# Side-chain requirements for a minibinder against an Emmerichvirinae phage protein

The site on this Emmerichvirinae phage protein poses a problem of mixed chemistry. Built mostly from loops, it places aromatic and aliphatic side chains beside aspartates and exposed backbone. A binder must cover the nonpolar surface while supplying partners for the polar groups it shields from water.

Target sequence: MKIKYVNYNYIPVDFHGICLIVPYKFKDGWVAMNDGGTVFAFINRPHSSLGYWLDDKPGFDTETIATVETDIPWCDTIVRVMK

Starting 92-residue minibinder: SVEERLAAEFLVRVRKAETPQEALAYLEKFVLNYLFAEGREGLIEDFRRFIKERKDDLRSRVAELWRGKRYDELVEYAIEIKDEFLKEIESQ

This is the structural model for those sequences.
Amino acid sequence: MKIKYVNYNYIPVDFHGICLIVPYKFKDGWVAMNDGGTVFAFINRPHSSLGYWLDDKPGFDTETIATVETDIPWCDTIVRVMK
Amino acid sequence: SVEERLAAEFLVRVRKAETPQEALAYLEKFVLNYLFAEGREGLIEDFRRFIKERKDDLRSRVAELWRGKRYDELVEYAIEIKDEFLKEIESQ
């Protein structure tokens, strides 16, 4: 008997010295922190807007990952999930 | 309608937002998705300029409505912003 309700593949990302875990679907994507400390993962490269990051593609190919506290200006936080 | 579908998606997302910045991001995305659905993605840069010029009012109003859990009013506000933008574009 097998039970296979699982499991999302997650991958680690070094977010300015903080290890965050993102779903595998974002492996070729980005993470960035909005003003206020909420980090999102993006499939498409986002740009900074009015205190938040947003891509110019139709739909919502993003996901909330974490809330962090950092001294880095929010608009400088974007990093690639995998190098 | 396209507007009704996108407004429903916006409502779901703003109810789940954790900050007013997220709510504002979802409002911007609502209008962007509307432009895509109408085949008017060429207006995206114009829309960015439109909201940048109104940044303080947008942030203040969205935060007020979202913090008060006035989600239906927030949806109406997003539609008003979309309509106001399109009206301004058509007057040019």

All structures and binding changes are computed by a predictive model, not measured. The binder initially meets the target mainly through helix 2, with further contacts from helices 1 and 3. Each variant is made from, and compared with, the best design so far, called the template. Residues belong to the binder unless identified as the target's.

## 1. K29->R

With K29->R in helix 2, the binder is predicted to bind much more weakly. K29 lies against target L54 and F60, forms a salt bridge with target D55, and hydrogen-bonds to the backbone of target D55, K57 and G59. The variant cannot be placed reliably, suggesting that a broad guanidinium fits poorly where lysine's compact ammonium sits.

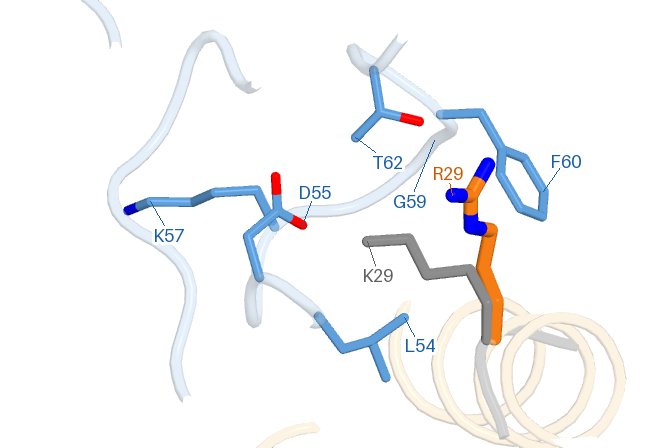
K29->R overlaid on the template's pose, with the old side chain gray, the new one orange, and target residues including D55 and F60 blue. Throughout, dashed lines are the polar contacts of just the one model drawn; the description keeps to bonds found in a majority of the models.

## 2. E28->M, L32->V, R48->Q, R59->I

Combining E28->M and L32->V (helix 2) with R48->Q and R59->I (helix 3) scores far below the template. No dependable complex emerges. The mutations remove both the E28 carboxylate, which hydrogen-bonds to target S49 and Y52, and the R48 charge, which pairs with target D56. Either loss could contribute.

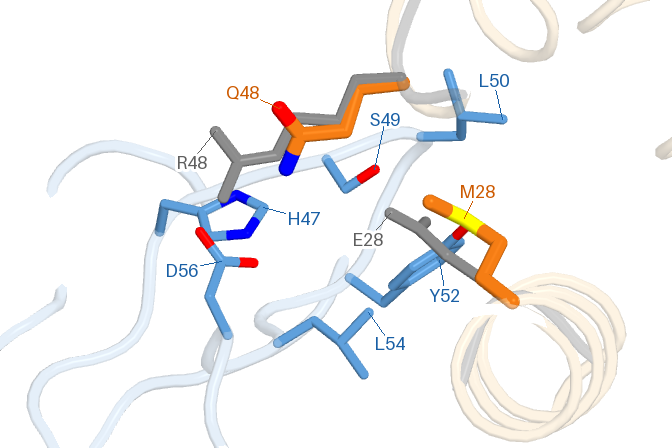
E28->M and R48->Q overlaid on the template's pose, near target H47, S49, Y52 and D56.

## 3. F36->M

F36->M in helix 2 leaves predicted binding essentially unchanged and is not kept. Methionine covers target D56, K57 and P58 as phenylalanine does, so this contact apparently does not require a ring.

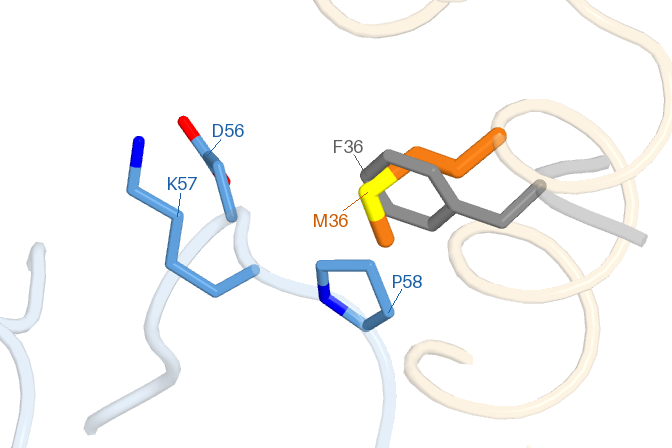
F36->M beside target D56, K57 and P58.

## 4. F36->D

At the same position, F36->D is predicted to impair binding severely. The binder's placement becomes uncertain. Unlike methionine, aspartate offers little nonpolar surface, and its charge may repel target D56.

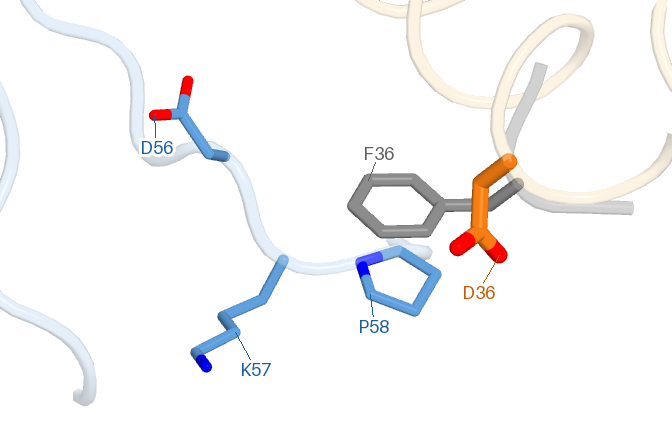
F36->D with target D56, K57 and P58.

## 5. E9->D, Y26->I, E28->K, F36->A

The predicted effect of E9->D (helix 1) with Y26->I, E28->K and F36->A (helix 2) is strongly negative. The model finds no convincing arrangement. Plausible causes include losing the rings that cover target F60 and P58, and reversing the charge beside target Y52.

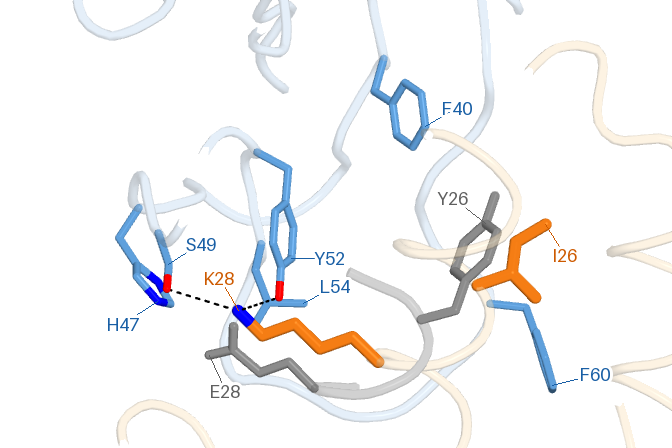
E28->K and Y26->I near target S49, Y52, L54 and F60.

## 6. E18->P, E22->Y, L24->R, F36->V

A variant carrying E18->P in a loop and E22->Y, L24->R and F36->V in helix 2 scores far below the template. Its contacts are too uncertain to interpret. L24 normally rests on target L50 and Y52, where a charge might be costly, but no mutation is isolated.

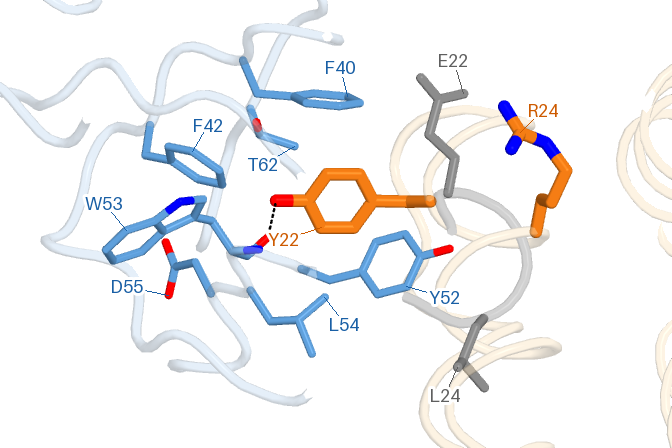
E22->Y and L24->R near target F40, Y52 and L54.

## 7. R13->F, E22->F, I44->N, K55->I

Together, R13->F (helix 1), E22->F (helix 2), I44->N and K55->I (helix 3) are predicted to impair binding. In the template, R13, E22 and K55 meet target F60, F40 and L50, respectively. Hydrophobic replacements look compatible with those partners, yet no trustworthy pose results, leaving the cause unresolved.

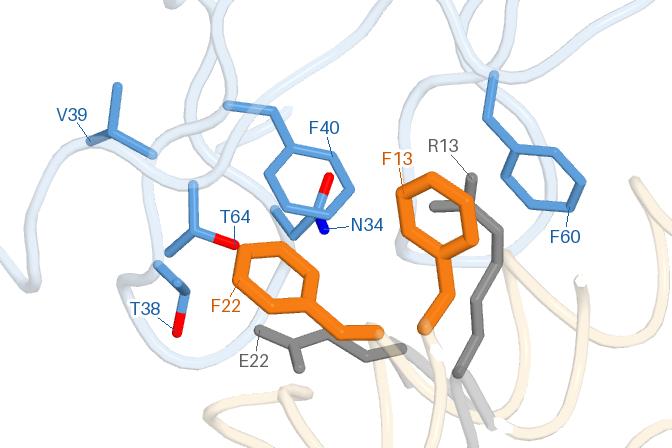
E22->F and R13->F near target T38, F40 and F60.

## 8. I51->M

I51->M in helix 3 is predicted to improve binding, and this variant becomes the template. Both side chains touch target L50. Flexible, unbranched methionine may settle against it more comfortably, although the contacts alone do not explain the gain.

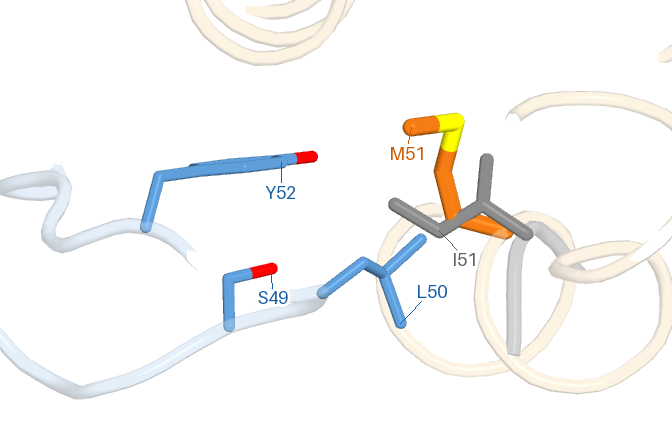
I51->M beside target S49, L50 and Y52.

## 9. R13->N

R13->N in helix 1 scores below the new template. Arginine lies against target F60, whereas asparagine only grazes it. Lost coverage of this ring probably outweighs a new contact between R59 and target L50.

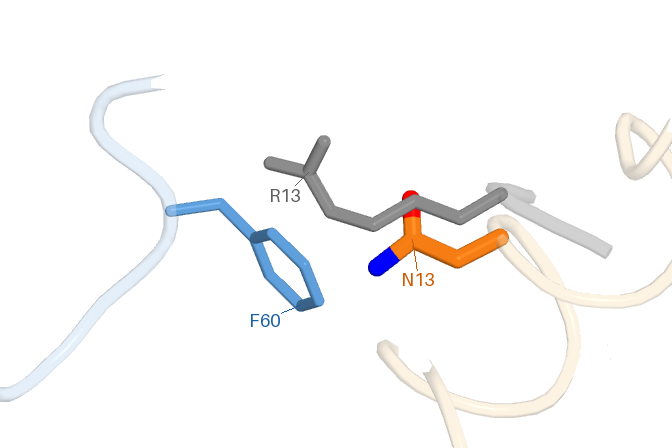
R13->N beside target F60.

## 10. Y26->K

The predicted effect of Y26->K in helix 2 is negative. Tyrosine rests against target F60, but lysine hardly engages it. As in the previous variant, uncovering this phenylalanine appears costly.

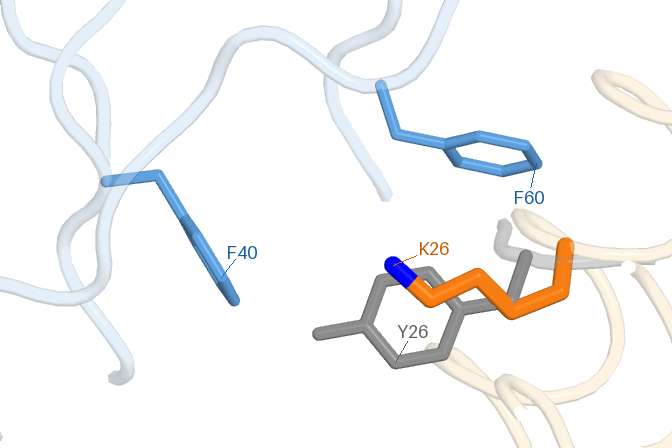
Y26->K with target F40 and F60.

## 11. E22->D

With E22->D in helix 2, the binder is predicted to bind much more tightly, and the mutation is carried forward. Glutamate hydrogen-bonds to target T38 and touches target F40. Aspartate keeps both interactions, nestles against target T38 and adds a hydrogen bond to target N34.

Nearby, E18, T19 and Q21 gain contacts with target T38, G36 and D35, respectively, while L24 leaves target L50. Shortening the side chain by one methylene may let this end of the helix sit closer to the target.

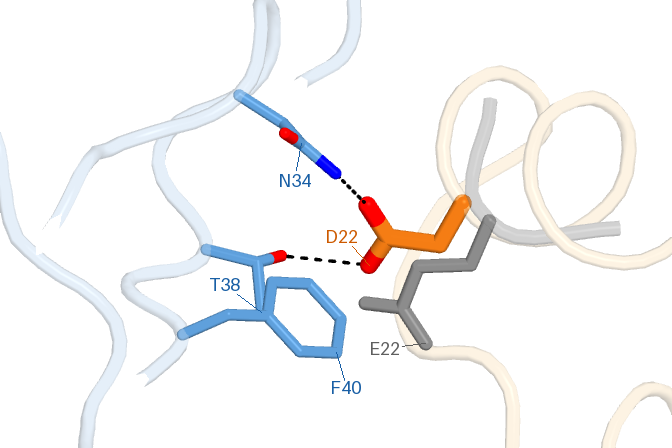
E22->D with target N34, T38 and F40.

## 12. T19->V, A25->L, E28->Q, R48->H

The combination of T19->V (loop), A25->L and E28->Q (helix 2), and R48->H (helix 3) scores below the template. L25 reaches target F40, and Q28 preserves glutamate's hydrogen bonds. However, H48 replaces the salt bridge to target D56 with a hydrogen bond, K29 loses its bridge to target D55, and the newly gained contacts at positions 18, 19 and 21 fade. These losses probably outweigh the added packing.

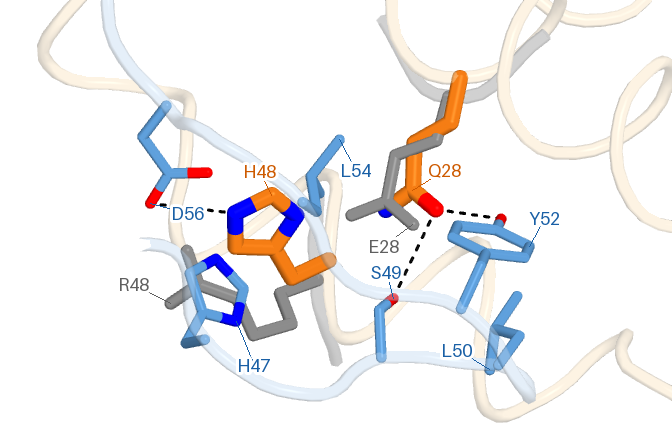
E28->Q and R48->H near target H47, S49, Y52 and D56.

## 13. L24->E, A25->M, E28->G, R48->E

L24->E, A25->M and E28->G in helix 2, with R48->E in helix 3, are predicted to impair binding greatly. M25 gains contact with target F40, but G28 abandons target S49, Y52 and L54, and E48 puts a negative charge beside target D56. Y26 and M51 also disengage from target F60 and L50, respectively. Repulsion and lost contacts may both matter.

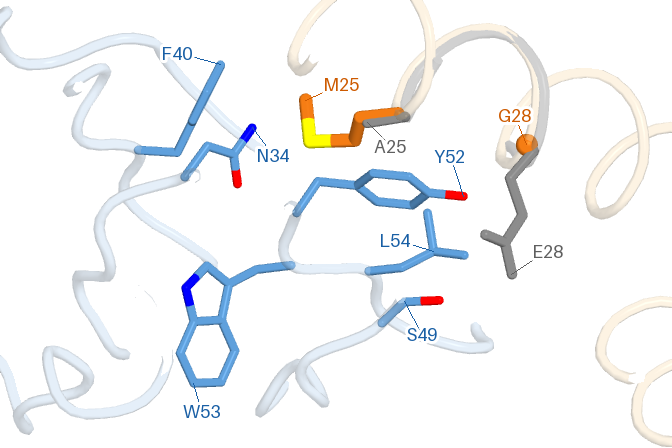
A25->M and E28->G near target F40, S49, Y52 and L54.

## 14. A25->M, Y26->F, E28->H, N33->S

The helix 2 variant with A25->M, Y26->F, E28->H and N33->S scores above the template and replaces it. M25 spans target F40 and Y52, where alanine reaches only the latter. F26 keeps tyrosine's contacts with target F40 and F60. H28 gives up the hydrogen bond to target S49 but retains the one to target Y52, and S33 still bonds to the backbone of target G59.

Elsewhere, R13 gains a hydrogen bond to the backbone of target F60, and I44 meets target D56. Fuller packing with most polar contacts preserved may explain the gain, but no single mutation can take credit.

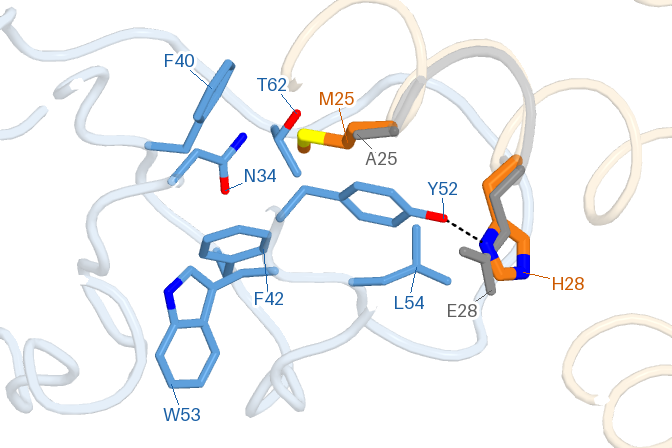
E28->H and A25->M near target F40, Y52 and L54.

## 15. H28->L

H28->L in helix 2 has a strongly negative predicted effect. Leucine still covers target Y52 and L54 but cannot hydrogen-bond to the tyrosine. R48 also loses its bond to target H47, and E18 and M51 lose contacts, although F10 reaches target F60. A hydrogen bond at position 28 may help align the wider interface.

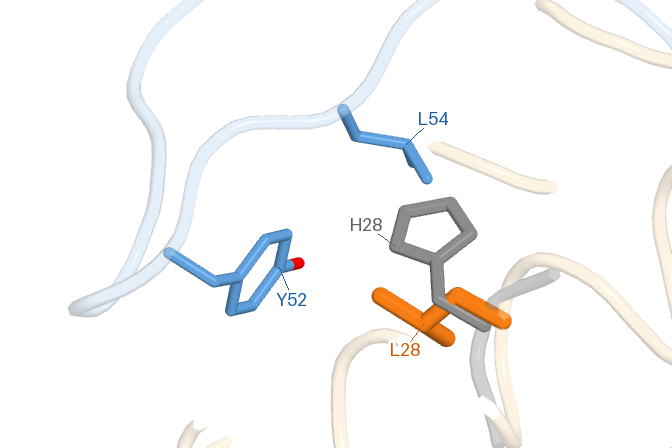
H28->L beside target Y52 and L54.

## 16. R13->Y, D22->M, K29->V, I44->H

With R13->Y (helix 1), D22->M and K29->V (helix 2), and I44->H (helix 3), the binder is predicted to bind far more weakly. Y13, V29 and H44 all touch the target, but the backbone hydrogen bonds from positions 13 and 29 disappear, as does the salt bridge to target D55. M22 finds no lasting partner, and E18, T19 and Q21 lose theirs. Packing alone seems unable to replace this polar network.

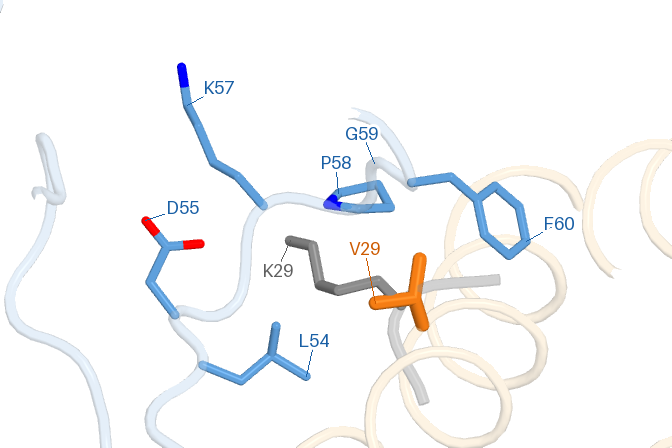
K29->V among target L54, D55, K57, G59 and F60.

## 17. Q21->G

Q21->G in helix 2 scores about level with the template and is not adopted. The glutamine's contact with target D35 is lost, as is that of T19 with target G36, suggesting that both contribute little.

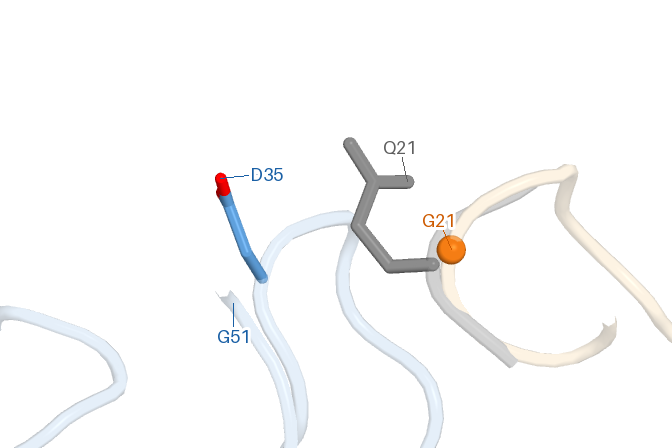
Q21->G with target D35 and G51.

## 18. D22->N, L24->Y, S33->D, R48->Y

Introducing D22->N, L24->Y and S33->D in helix 2 with R48->Y in helix 3 is predicted to impair binding sharply. The complex is poorly defined. Possible causes include neutralizing D22, removing the salt bridge to target D56, and placing a carboxylate near the backbone of target G59.

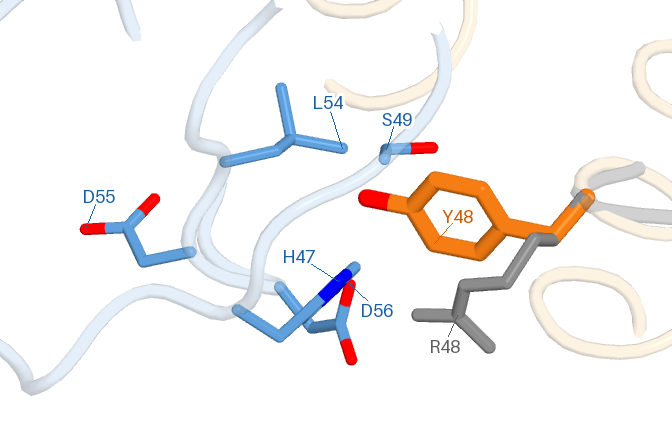
R48->Y overlaid on the template's pose, near target H47, L54 and D56.

## 19. L24->F

The predicted effect of L24->F in helix 2 is roughly neutral, so leucine stays. Either residue lies against target Y52. Neither the ring nor a new hydrogen bond from Q21 to the backbone of target L50 brings an evident advantage.

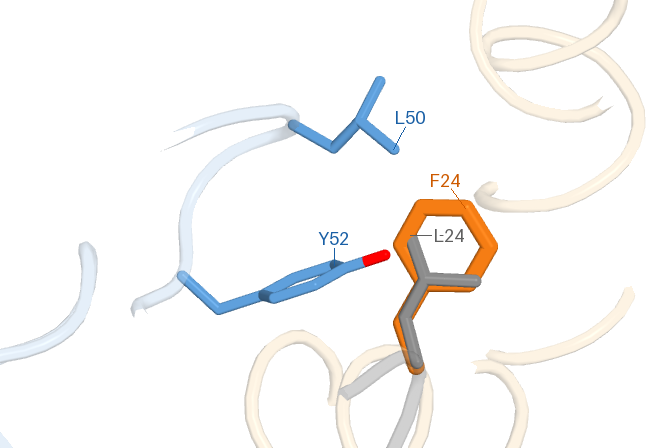
L24->F beside target L50 and Y52.

## Final design

The best design is variant 14, which carries E22->D, A25->M, Y26->F, E28->H, N33->S and I51->M. It is predicted to bind much more tightly than the starting design, through a confidently modelled interface.

Final sequence: SVEERLAAEFLVRVRKAETPQDALMFLHKFVLSYLFAEGREGLIEDFRRFMKERKDDLRSRVAELWRGKRYDELVEYAIEIKDEFLKEIESQ

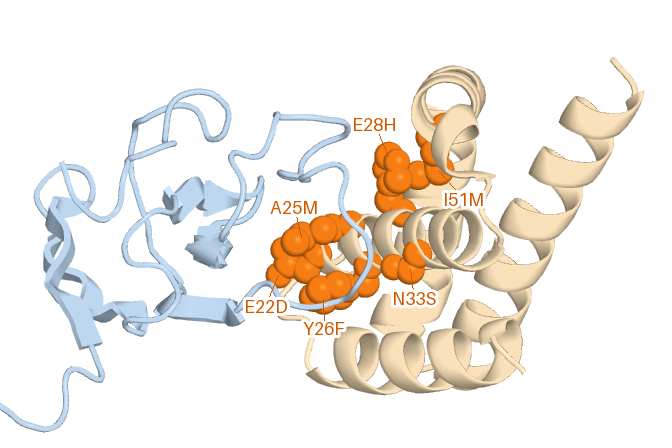
The final complex, with the target pale blue, the binder pale orange, and side chains that differ from the start as orange spheres.

## What this target wants from a binder

The predictions favor precisely sized polar groups along helix 2. Position 22 prefers aspartate to glutamate for bonding to target N34 and T38. Position 28 favors a hydrogen-bond partner for target Y52, such as histidine, and position 29 prefers lysine to arginine beside target D55 and the loop backbone. On helix 3, R48 complements target H47 and D56, although it is only ever replaced alongside other residues.

Around these groups, the predictions favor covering nonpolar surface: a long arginine at 13 and an aromatic ring at 26 against target F60, methionine at 51 against target L50, and phenylalanine or methionine at 36 over target P58. Methionine at 25 fits across target F40 and Y52, though its separate contribution is unknown. Positions 21 and 24 each tolerate the one substitution tested alone.

The predictions argue against acidic residues at 36 and probably 48, near target D56, against uncovering target F60, and against trading the polar groups at 22, 28 and 29 for hydrophobic bulk.